# Tuning a minibinder against chlorite dismutase

The target was a bacterial chlorite dismutase: MADVRSKAERVFTNYLCYKVDPLWRRLPKDERELGGKEFREAVHGAMGQVAIRAFLTTGFREDIDFFLWVISRDPEPIQELTVNVYHTGLGKYLHMTTSYFAMMRESPYVKEHLHAPAPEPGPCKYLVVYPFIKSREWYLMSFDARQGMMNEHIKVGHEFPSIRINTAYSFGLDDQDFVVAFDTNSLAEFQDLVMRLRETEASRYTVRDTPMIVGVAKSIDDILTSVGA

The starting binder had 78 residues: GGDDEEDDDMISFLLNLLLKLLLRGASDDDIEAVIDALRARGQPSVIDAARYAIANYKTVDDFELYNELFFRVYVPYI

Predicted starting complex, target first:
Amino acid sequence: MADVRSKAERVFTNYLCYKVDPLWRRLPKDERELGGKEFREAVHGAMGQVAIRAFLTTGFREDIDFFLWVISRDPEPIQELTVNVYHTGLGKYLHMTTSYFAMMRESPYVKEHLHAPAPEPGPCKYLVVYPFIKSREWYLMSFDARQGMMNEHIKVGHEFPSIRINTAYSFGLDDQDFVVAFDTNSLAEFQDLVMRLRETEASRYTVRDTPMIVGVAKSIDDILTSVGA
Amino acid sequence: GGDDEEDDDMISFLLNLLLKLLLRGASDDDIEAVIDALRARGQPSVIDAARYAIANYKTVDDFELYNELFFRVYVPYI
Repeated sequence: MADVRSKAERVFTNYLCYKVDPLWRRLPKDERELGGKEFREAVHGAMGQVAIRAFLTTGFREDIDFFLWVISRDPEPIQELTVNVYHTGLGKYLHMTTSYFAMMRESPYVKEHLHAPAPEPGPCKYLVVYPFIKSREWYLMSFDARQGMMNEHIKVGHEFPSIRINTAYSFGLDDQDFVVAFDTNSLAEFQDLVMRLRETEASRYTVRDTPMIVGVAKSIDDILTSVGA
Repeated sequence: GGDDEEDDDMISFLLNLLLKLLLRGASDDDIEAVIDALRARGQPSVIDAARYAIANYKTVDDFELYNELFFRVYVPYI
């Protein structure tokens, strides 16, 4: 019933988190260059059906070197991209250690944001992504009780207007309720926001908000350089 | 028919121009002028123009510009 009143159009989103097998770095340079070229071609070949942002995580977690934030109006092009990546010379050495699959809606604020001057093209310096699960008790509360706690949560978010927050819905699609992404130029500010959010009443009903995956925004070419392609 | 092909060429040009203006943070007046030209060709809103560009990816010359448009249109932020 709530979706009947929404003007937002839903899109699919997938976070594809890869660890590079150490055997990749032992390949001859020309094989790594070719494998990297093949990876670039697979990513660029998906243009028109998906959009992709890439993030370097190397060192921030033991099990991820980089991740792709992929969005599409349909789920099949995302799967096709993933299949094609695995067939590349680099892709043969990628272990997908984490995957988040979800849907999001178009914001009613898209027009307003398209007219605002952008301080810089592309994403902020950092993206922090994590799964989010509320308890059954949360969903069984009256709507008014949930709304009251969400109003407090929203107020905290407004104290940090430089952090852009995207919430995607995973209900029935994956193992979490939501996937939350925080686009920020300051990890210190992000840490302050999270500490404030832990002090809200809604946090009583959080079952899971880990792992938190921090990535540094990179071009595809910069990712390839970072992995030695 | 044939008139549609000429309009498609102009729509492609205007969409590429819109992507470039959005990337560099151009003025609202410049952006509105391109949107008005798109409206005249049956693209009545920025959202519709962005959806047309994404559906016809061949009209986007730059991978980064295409990604920026797509994320800006379809990724809601608070």

In the starting model, the binder's fourth helix lay across the target's His44, the Met47–Gly48 loop and a sheet surface formed by Ala51, Ile52, Arg53, Trp69 and Ile71. Its tail ran along the target's Arg164–Asn166 strand. All structures and outcomes here come from computed models of the interface, not from measurements. Each mutant carried swaps in the working design, the best binder up to that point.

## Tyr66His/Phe71Met

Tyr66 hydrogen-bonded to the target's backbone at Gly48 and Val50, while Phe71 covered the sheet. With both swapped, the target was predicted to be held more weakly. No reliable pose emerged; shrinking two aromatic side chains probably cost packing, though neither swap could be singled out.

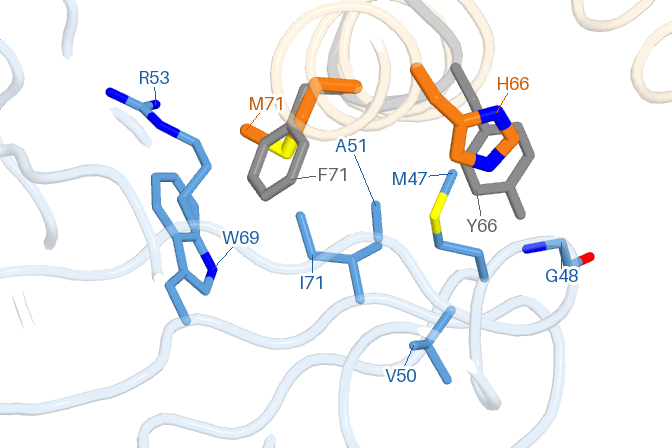
Tyr66His/Phe71Met, with old side chains gray, new ones orange and target residues, including Met47, Gly48 and Trp69, blue. Throughout, dashed lines are the polar contacts of just the one model drawn; the text follows the consensus of the predictions, so the two can differ.

## Leu22Phe

Leu22, in the first helix, rested against the target's Leu114. The computed verdict on phenylalanine was essentially no change. The ring found no lasting partner, suggesting that the original contact mattered little.

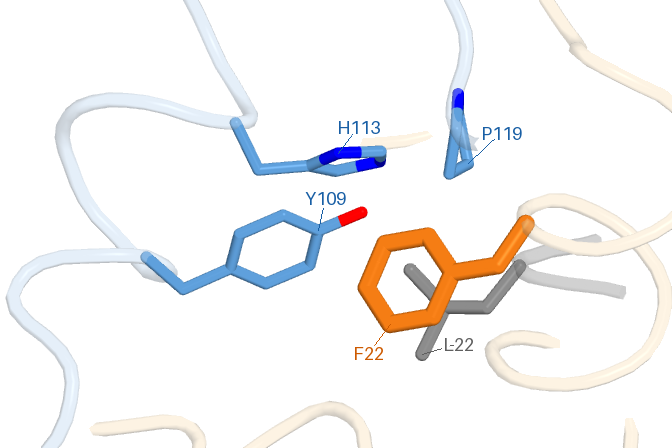
Leu22Phe near target Tyr109, His113 and Pro119, with the old binder laid onto the new pose.

## Phe63Tyr

Phe63, in the fourth helix, sat against the target's His44 and Met47. The tyrosine mutant performed far better in the prediction and became the working design.

The ring kept both partners, but the binder shifted. Its Asp9 formed a salt bridge with target Arg73, and its Asn16 and Leu19 met target Gly48 and Met47, while contacts with target Ser72, Pro121 and Gly122 were lost. The added hydroxyl may have favored a seating that brought the first helix into play.

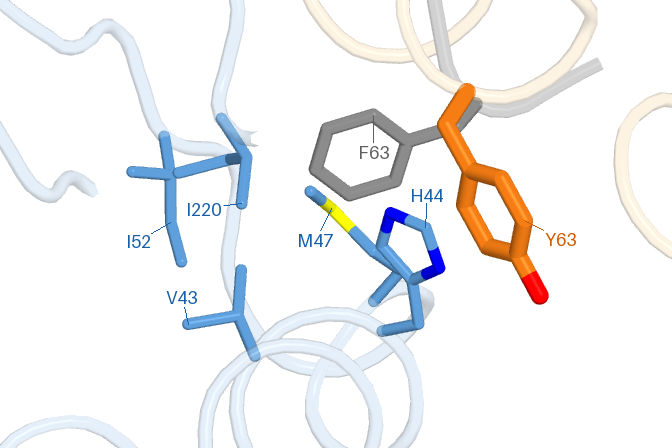
Phe63Tyr beside target Val43, His44 and Met47.

## Gly2Asp/Ser45Asn/Asn67Ser

Gly2 and Ser45 had no steady partners, whereas Asn67 touched the target's Met47 and Ala51 and hydrogen-bonded to its Ile52 backbone. With these swaps, the expected hold was far weaker. The binder could not be placed reliably, and position 67, the only interface site of the three, was the natural suspect.

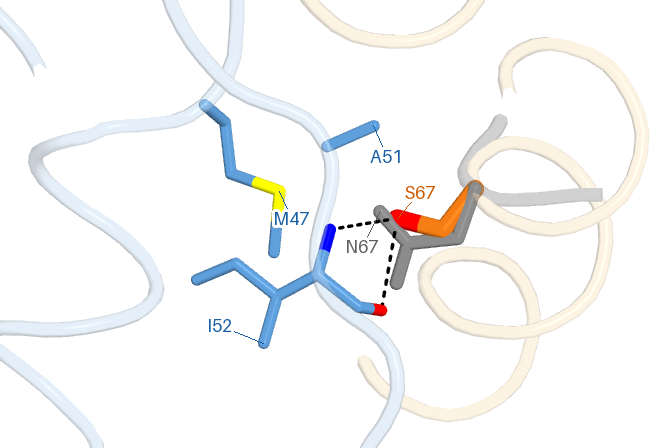
The triple mutant's Asn67Ser swap near target Met47, Ala51 and Ile52.

## Asn67Ser

Here Asn67, with its bond to target Ile52, was swapped alone. The predicted verdict was severe impairment, again with an uncertain pose. Serine was therefore enough to unsettle this particular design, perhaps because the shorter side chain offered less packing.

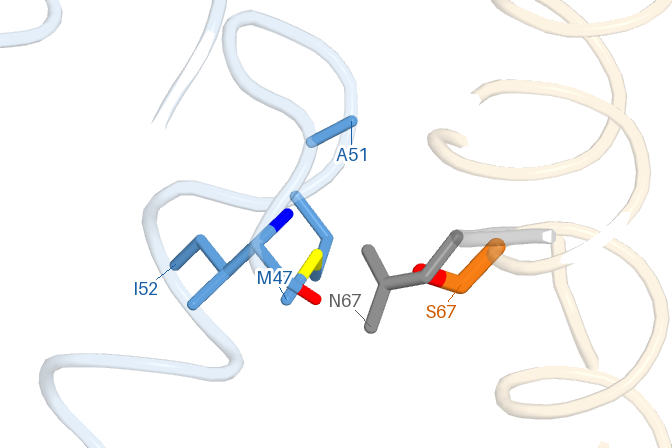
Asn67Ser beside target Met47, Ala51 and Ile52.

## Asp8Ser/Tyr63Ser

Asp8 grazed the target's Glu9 and Arg73, and Tyr63 leaned on its His44 and Met47. This mutant was modelled as far worse than the working design. Ser63 kept only Met47, and the first helix lost its recently acquired contacts, although binder Tyr74 gained a hydrogen bond to target Arg73. Losing the ring at 63 seemed the likelier cause.

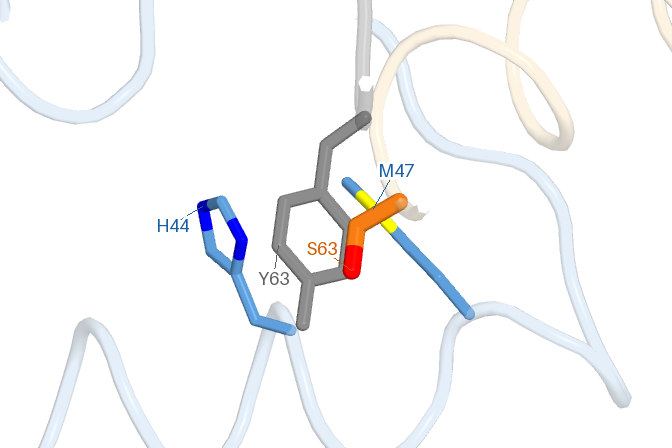
Tyr63Ser next to target His44 and Met47.

## Glu68Leu/Phe71Leu/Ile78Leu

Glu68 formed a salt bridge with target Arg53, Phe71 covered the sheet, and Ile78 paired backbone to backbone with target Ile165. With three leucines, the predicted grip was far weaker. No trustworthy pose remained, so the lost charge and the lost ring were both only plausible causes.

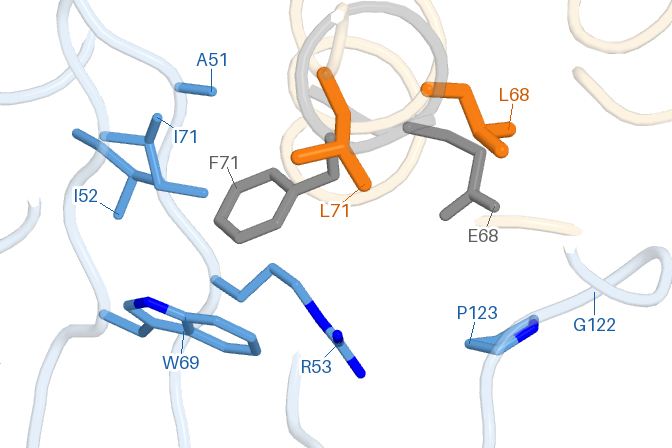
Phe71Leu and Glu68Leu near target Arg53, Trp69, Ile71 and Gly122.

## Ser12Gln/Leu69Val

Ser12 touched target Arg73, while Leu69 had no regular target contact. The computed verdict was impairment. Gln12 did hydrogen-bond to Arg73, so the contacts did not explain the loss; valine's poor fit to helices may have contributed.

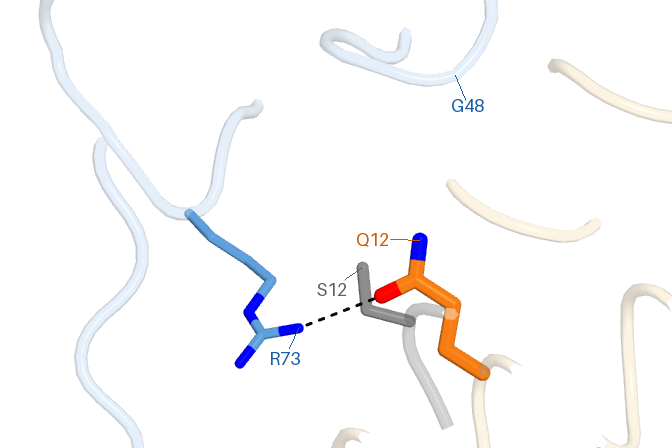
Ser12Gln beside target Gly48 and Arg73.

## Ile54Glu

Ile54, in the third helix, made no persistent contact with the target. The glutamate mutant fared far worse than the working design in the prediction. Its placement was doubtful, and no lost contact at this position accounted for that, which suggested an indirect effect.

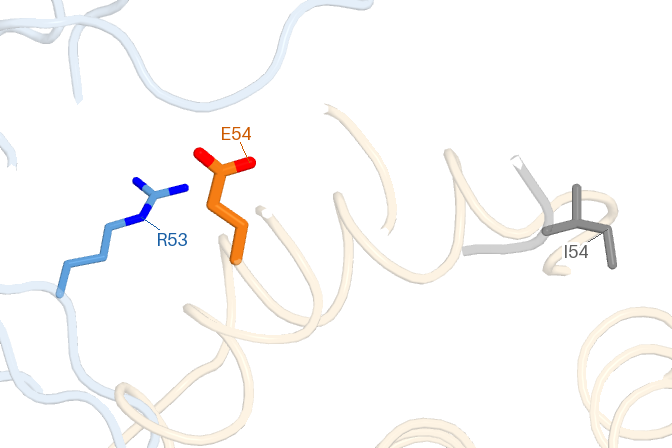
Ile54Glu near target Arg53, with the mutant laid onto the earlier design's pose.

## Tyr74Phe/Val75Ile

Tyr74 lay against target Val11, and Val75 nestled among target Trp69, Ile71, Met104 and Asn166. With both swaps, the target was expected to be held far more weakly. The model gave no dependable pose. Isoleucine may have crowded a snug site, or the tyrosine hydroxyl may have mattered.

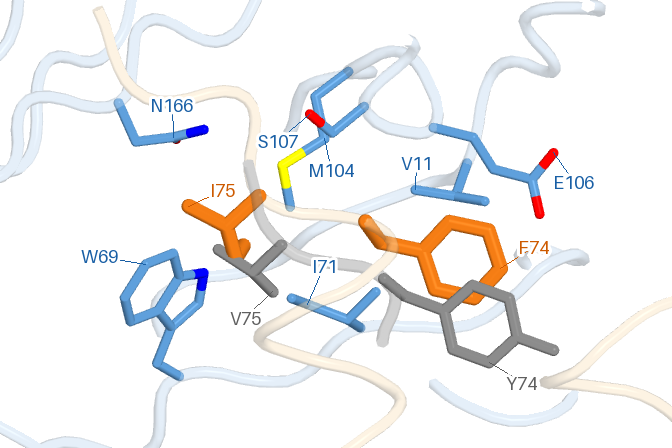
Val75Ile and Tyr74Phe among target Val11, Trp69, Met104 and Asn166.

## Ser12Phe/Asp48Ser

Ser12 touched target Arg73, and Asp48, in the binder's third helix, had no steady partner. The predicted verdict was improvement, and both swaps were carried forward.

Phe12 lay against Arg73 and Ser48 reached target Pro117, although binder Tyr66 lost its packing with target Gly48, and binder Glu68 and Tyr77 lost polar links to target Arg53. Aromatic rings pair well with arginine's flat, charged end, which could explain the gain, but neither swap was tested alone.

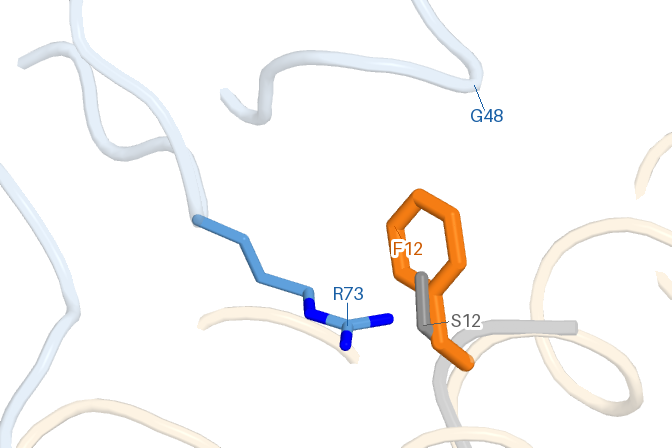
Ser12Phe beside target Gly48 and Arg73.

## Asn16His/Ser48His/Tyr52Arg

Asn16 hydrogen-bonded to the target's Gly48 backbone, Ser48 touched its Pro117, and Tyr52 brushed its Glu120–Pro123 loop. The mutant performed far worse in the model, which could not settle on a pose. Histidine may have failed to reproduce asparagine's bond, though the other swaps could also have been responsible.

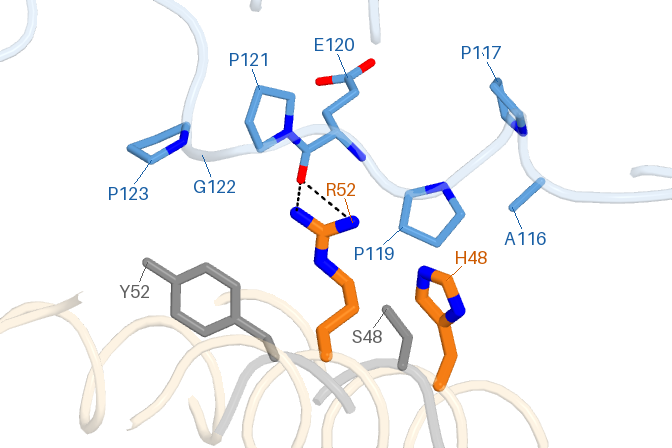
Tyr52Arg and Ser48His near target Pro117, Glu120 and Pro123.

## Gly1Asp/Glu5Asp/Asn16Leu

Gly1 was free of the target, Glu5 skimmed target Lys7, and Asn16 bonded to target Gly48. With these swaps, the modelled hold was far weaker. Asp5 met target Ala8 and Glu9, and the fourth helix gained some contacts, but Leu16 found no partner, and binder Phe12 and Leu19 let go. Leucine's side chain cannot hydrogen-bond, which probably loosened that stretch of the first helix.

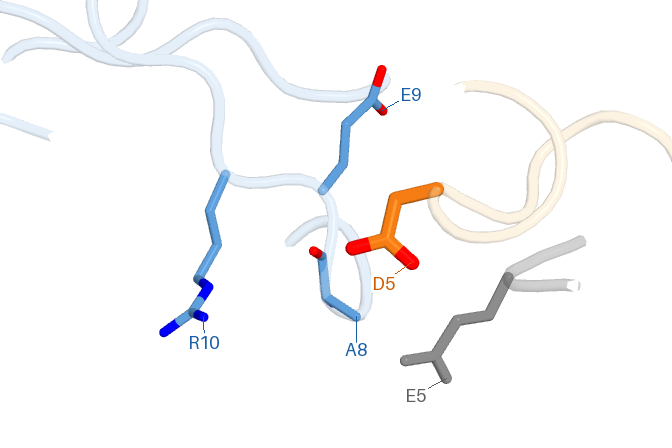
Glu5Asp near target Ala8, Glu9 and Arg10, with the old binder laid onto the new pose.

## Arg51Asp

Arg51, in the third helix, only just reached target Glu120. The computed verdict on reversing its charge was no real change. Asp51 made no steady contact, consistent with a peripheral position.

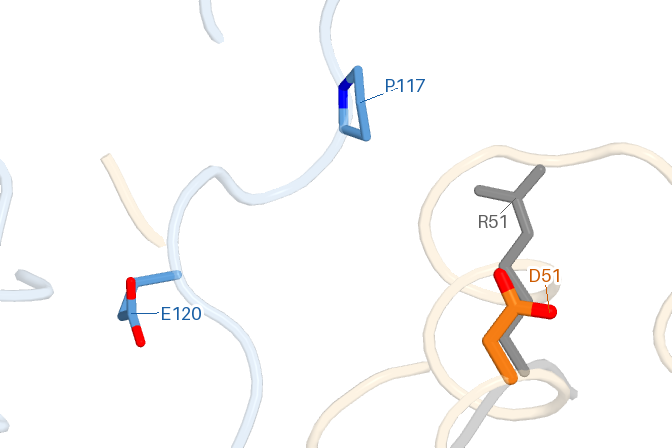
Arg51Asp near target Pro117 and Glu120.

## Ile54Glu/Asp62Pro/Asn67Ser

Ile54 and Asp62 had no stable target contacts, while Asn67 touched target Met47, Ala51 and Ile52. This mutant was predicted to outperform the working design, and replaced it.

Ser67 kept the Ala51 contact and the bond to the Ile52 backbone, binder Tyr66 regained target Gly48, and Glu54 and Pro62 stayed off the interface. Ile54Glu and Asn67Ser had each been very damaging alone, so context evidently mattered. Proline may have steadied the start of the fourth helix, but Ser12Phe/Asp48Ser had also arrived since those mutants.

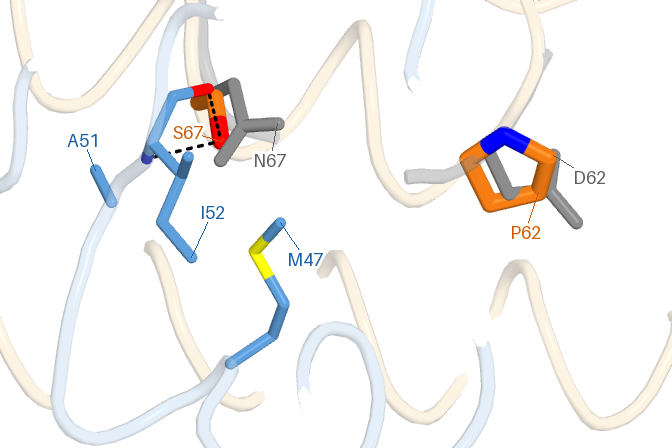
Asn67Ser and Asp62Pro with target Met47, Ala51 and Ile52.

## Phe71Asn

Phe71 spanned the target's Ala51, Ile52, Arg53, Trp69 and Ile71. With asparagine there, the target was predicted to be held more weakly. Asn71 scarcely reached the sheet, and binder Ser67 lost target Ala51. A small polar amide was presumably a poor cover for this largely hydrophobic patch.

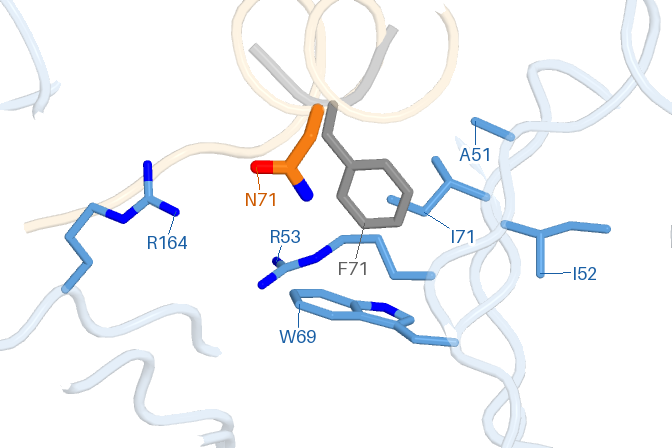
Phe71Asn over target Ala51, Arg53, Trp69 and Ile71.

## Pro76Leu

Pro76, in the tail, touched target Met104 and bonded through its backbone to target Asn166. The modelled verdict was no appreciable change. Leu76 lay against target Glu106 instead but kept the backbone bond, which probably mattered more than the side chain.

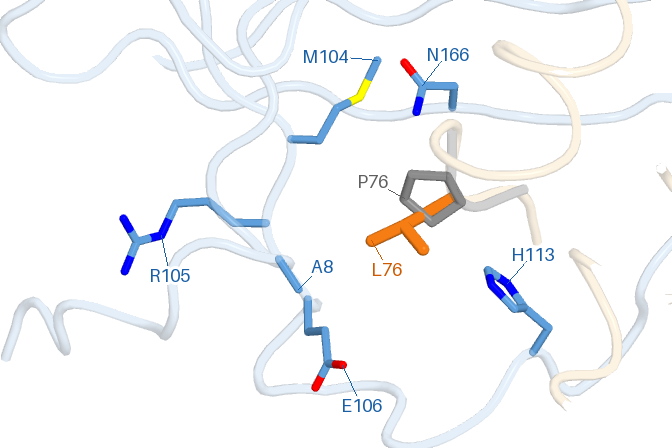
Pro76Leu near target Met104, Glu106 and Asn166.

## Tyr52Phe

Tyr52 made glancing contact with target Pro123. The phenylalanine mutant performed on par with the working design in the prediction. Phe52 had no lasting partner, so the hydroxyl appeared dispensable.

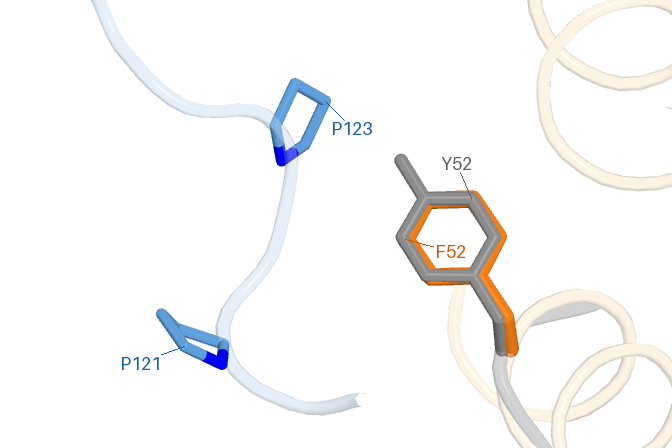
Tyr52Phe near target Pro121 and Pro123.

## The final design and what the target wants

The best design carried Ser12Phe/Asp48Ser/Ile54Glu/Asp62Pro/Phe63Tyr/Asn67Ser. Its interface was confidently modelled, and it was predicted to bind far better than the start.

Its sequence was: GGDDEEDDDMIFFLLNLLLKLLLRGASDDDIEAVIDALRARGQPSVISAARYAEANYKTVDPYELYSELFFRVYVPYI

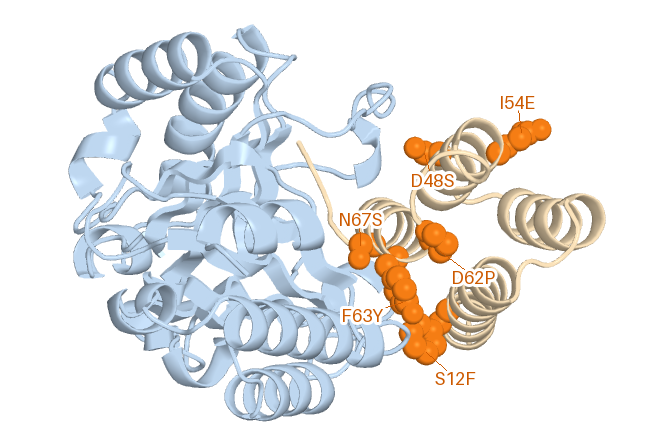
The final complex, with the target pale blue, the binder pale orange and side chains that differ from the start as orange spheres.

The predictions favored an aromatic face on the binder's fourth helix: Tyr63 against target His44 and Met47, Tyr66 on the adjoining loop, and Phe70 and Phe71 over the sheet. Single swaps supported positions 63 and 71 most directly. Position 67 suited a small polar side chain bonding to the target's Ile52 backbone, with serine succeeding only in the later background.

On the first helix, the favored arrangement put Asp8, Asp9 and Phe12 around target Arg73, with Asn16 bonded to target Gly48. The tail fitted Val75 into a mostly hydrophobic site and made backbone bonds to target Ile165 and Asn166. Binder positions 22, 51, 52 and 76 tolerated the swaps tried, though none was kept.

The models argued against small polar residues at 63 or 71 and, less directly, against replacing Asn16 or altering Tyr74 and Val75 together. They also cautioned against assuming that a swap will behave alike in every background.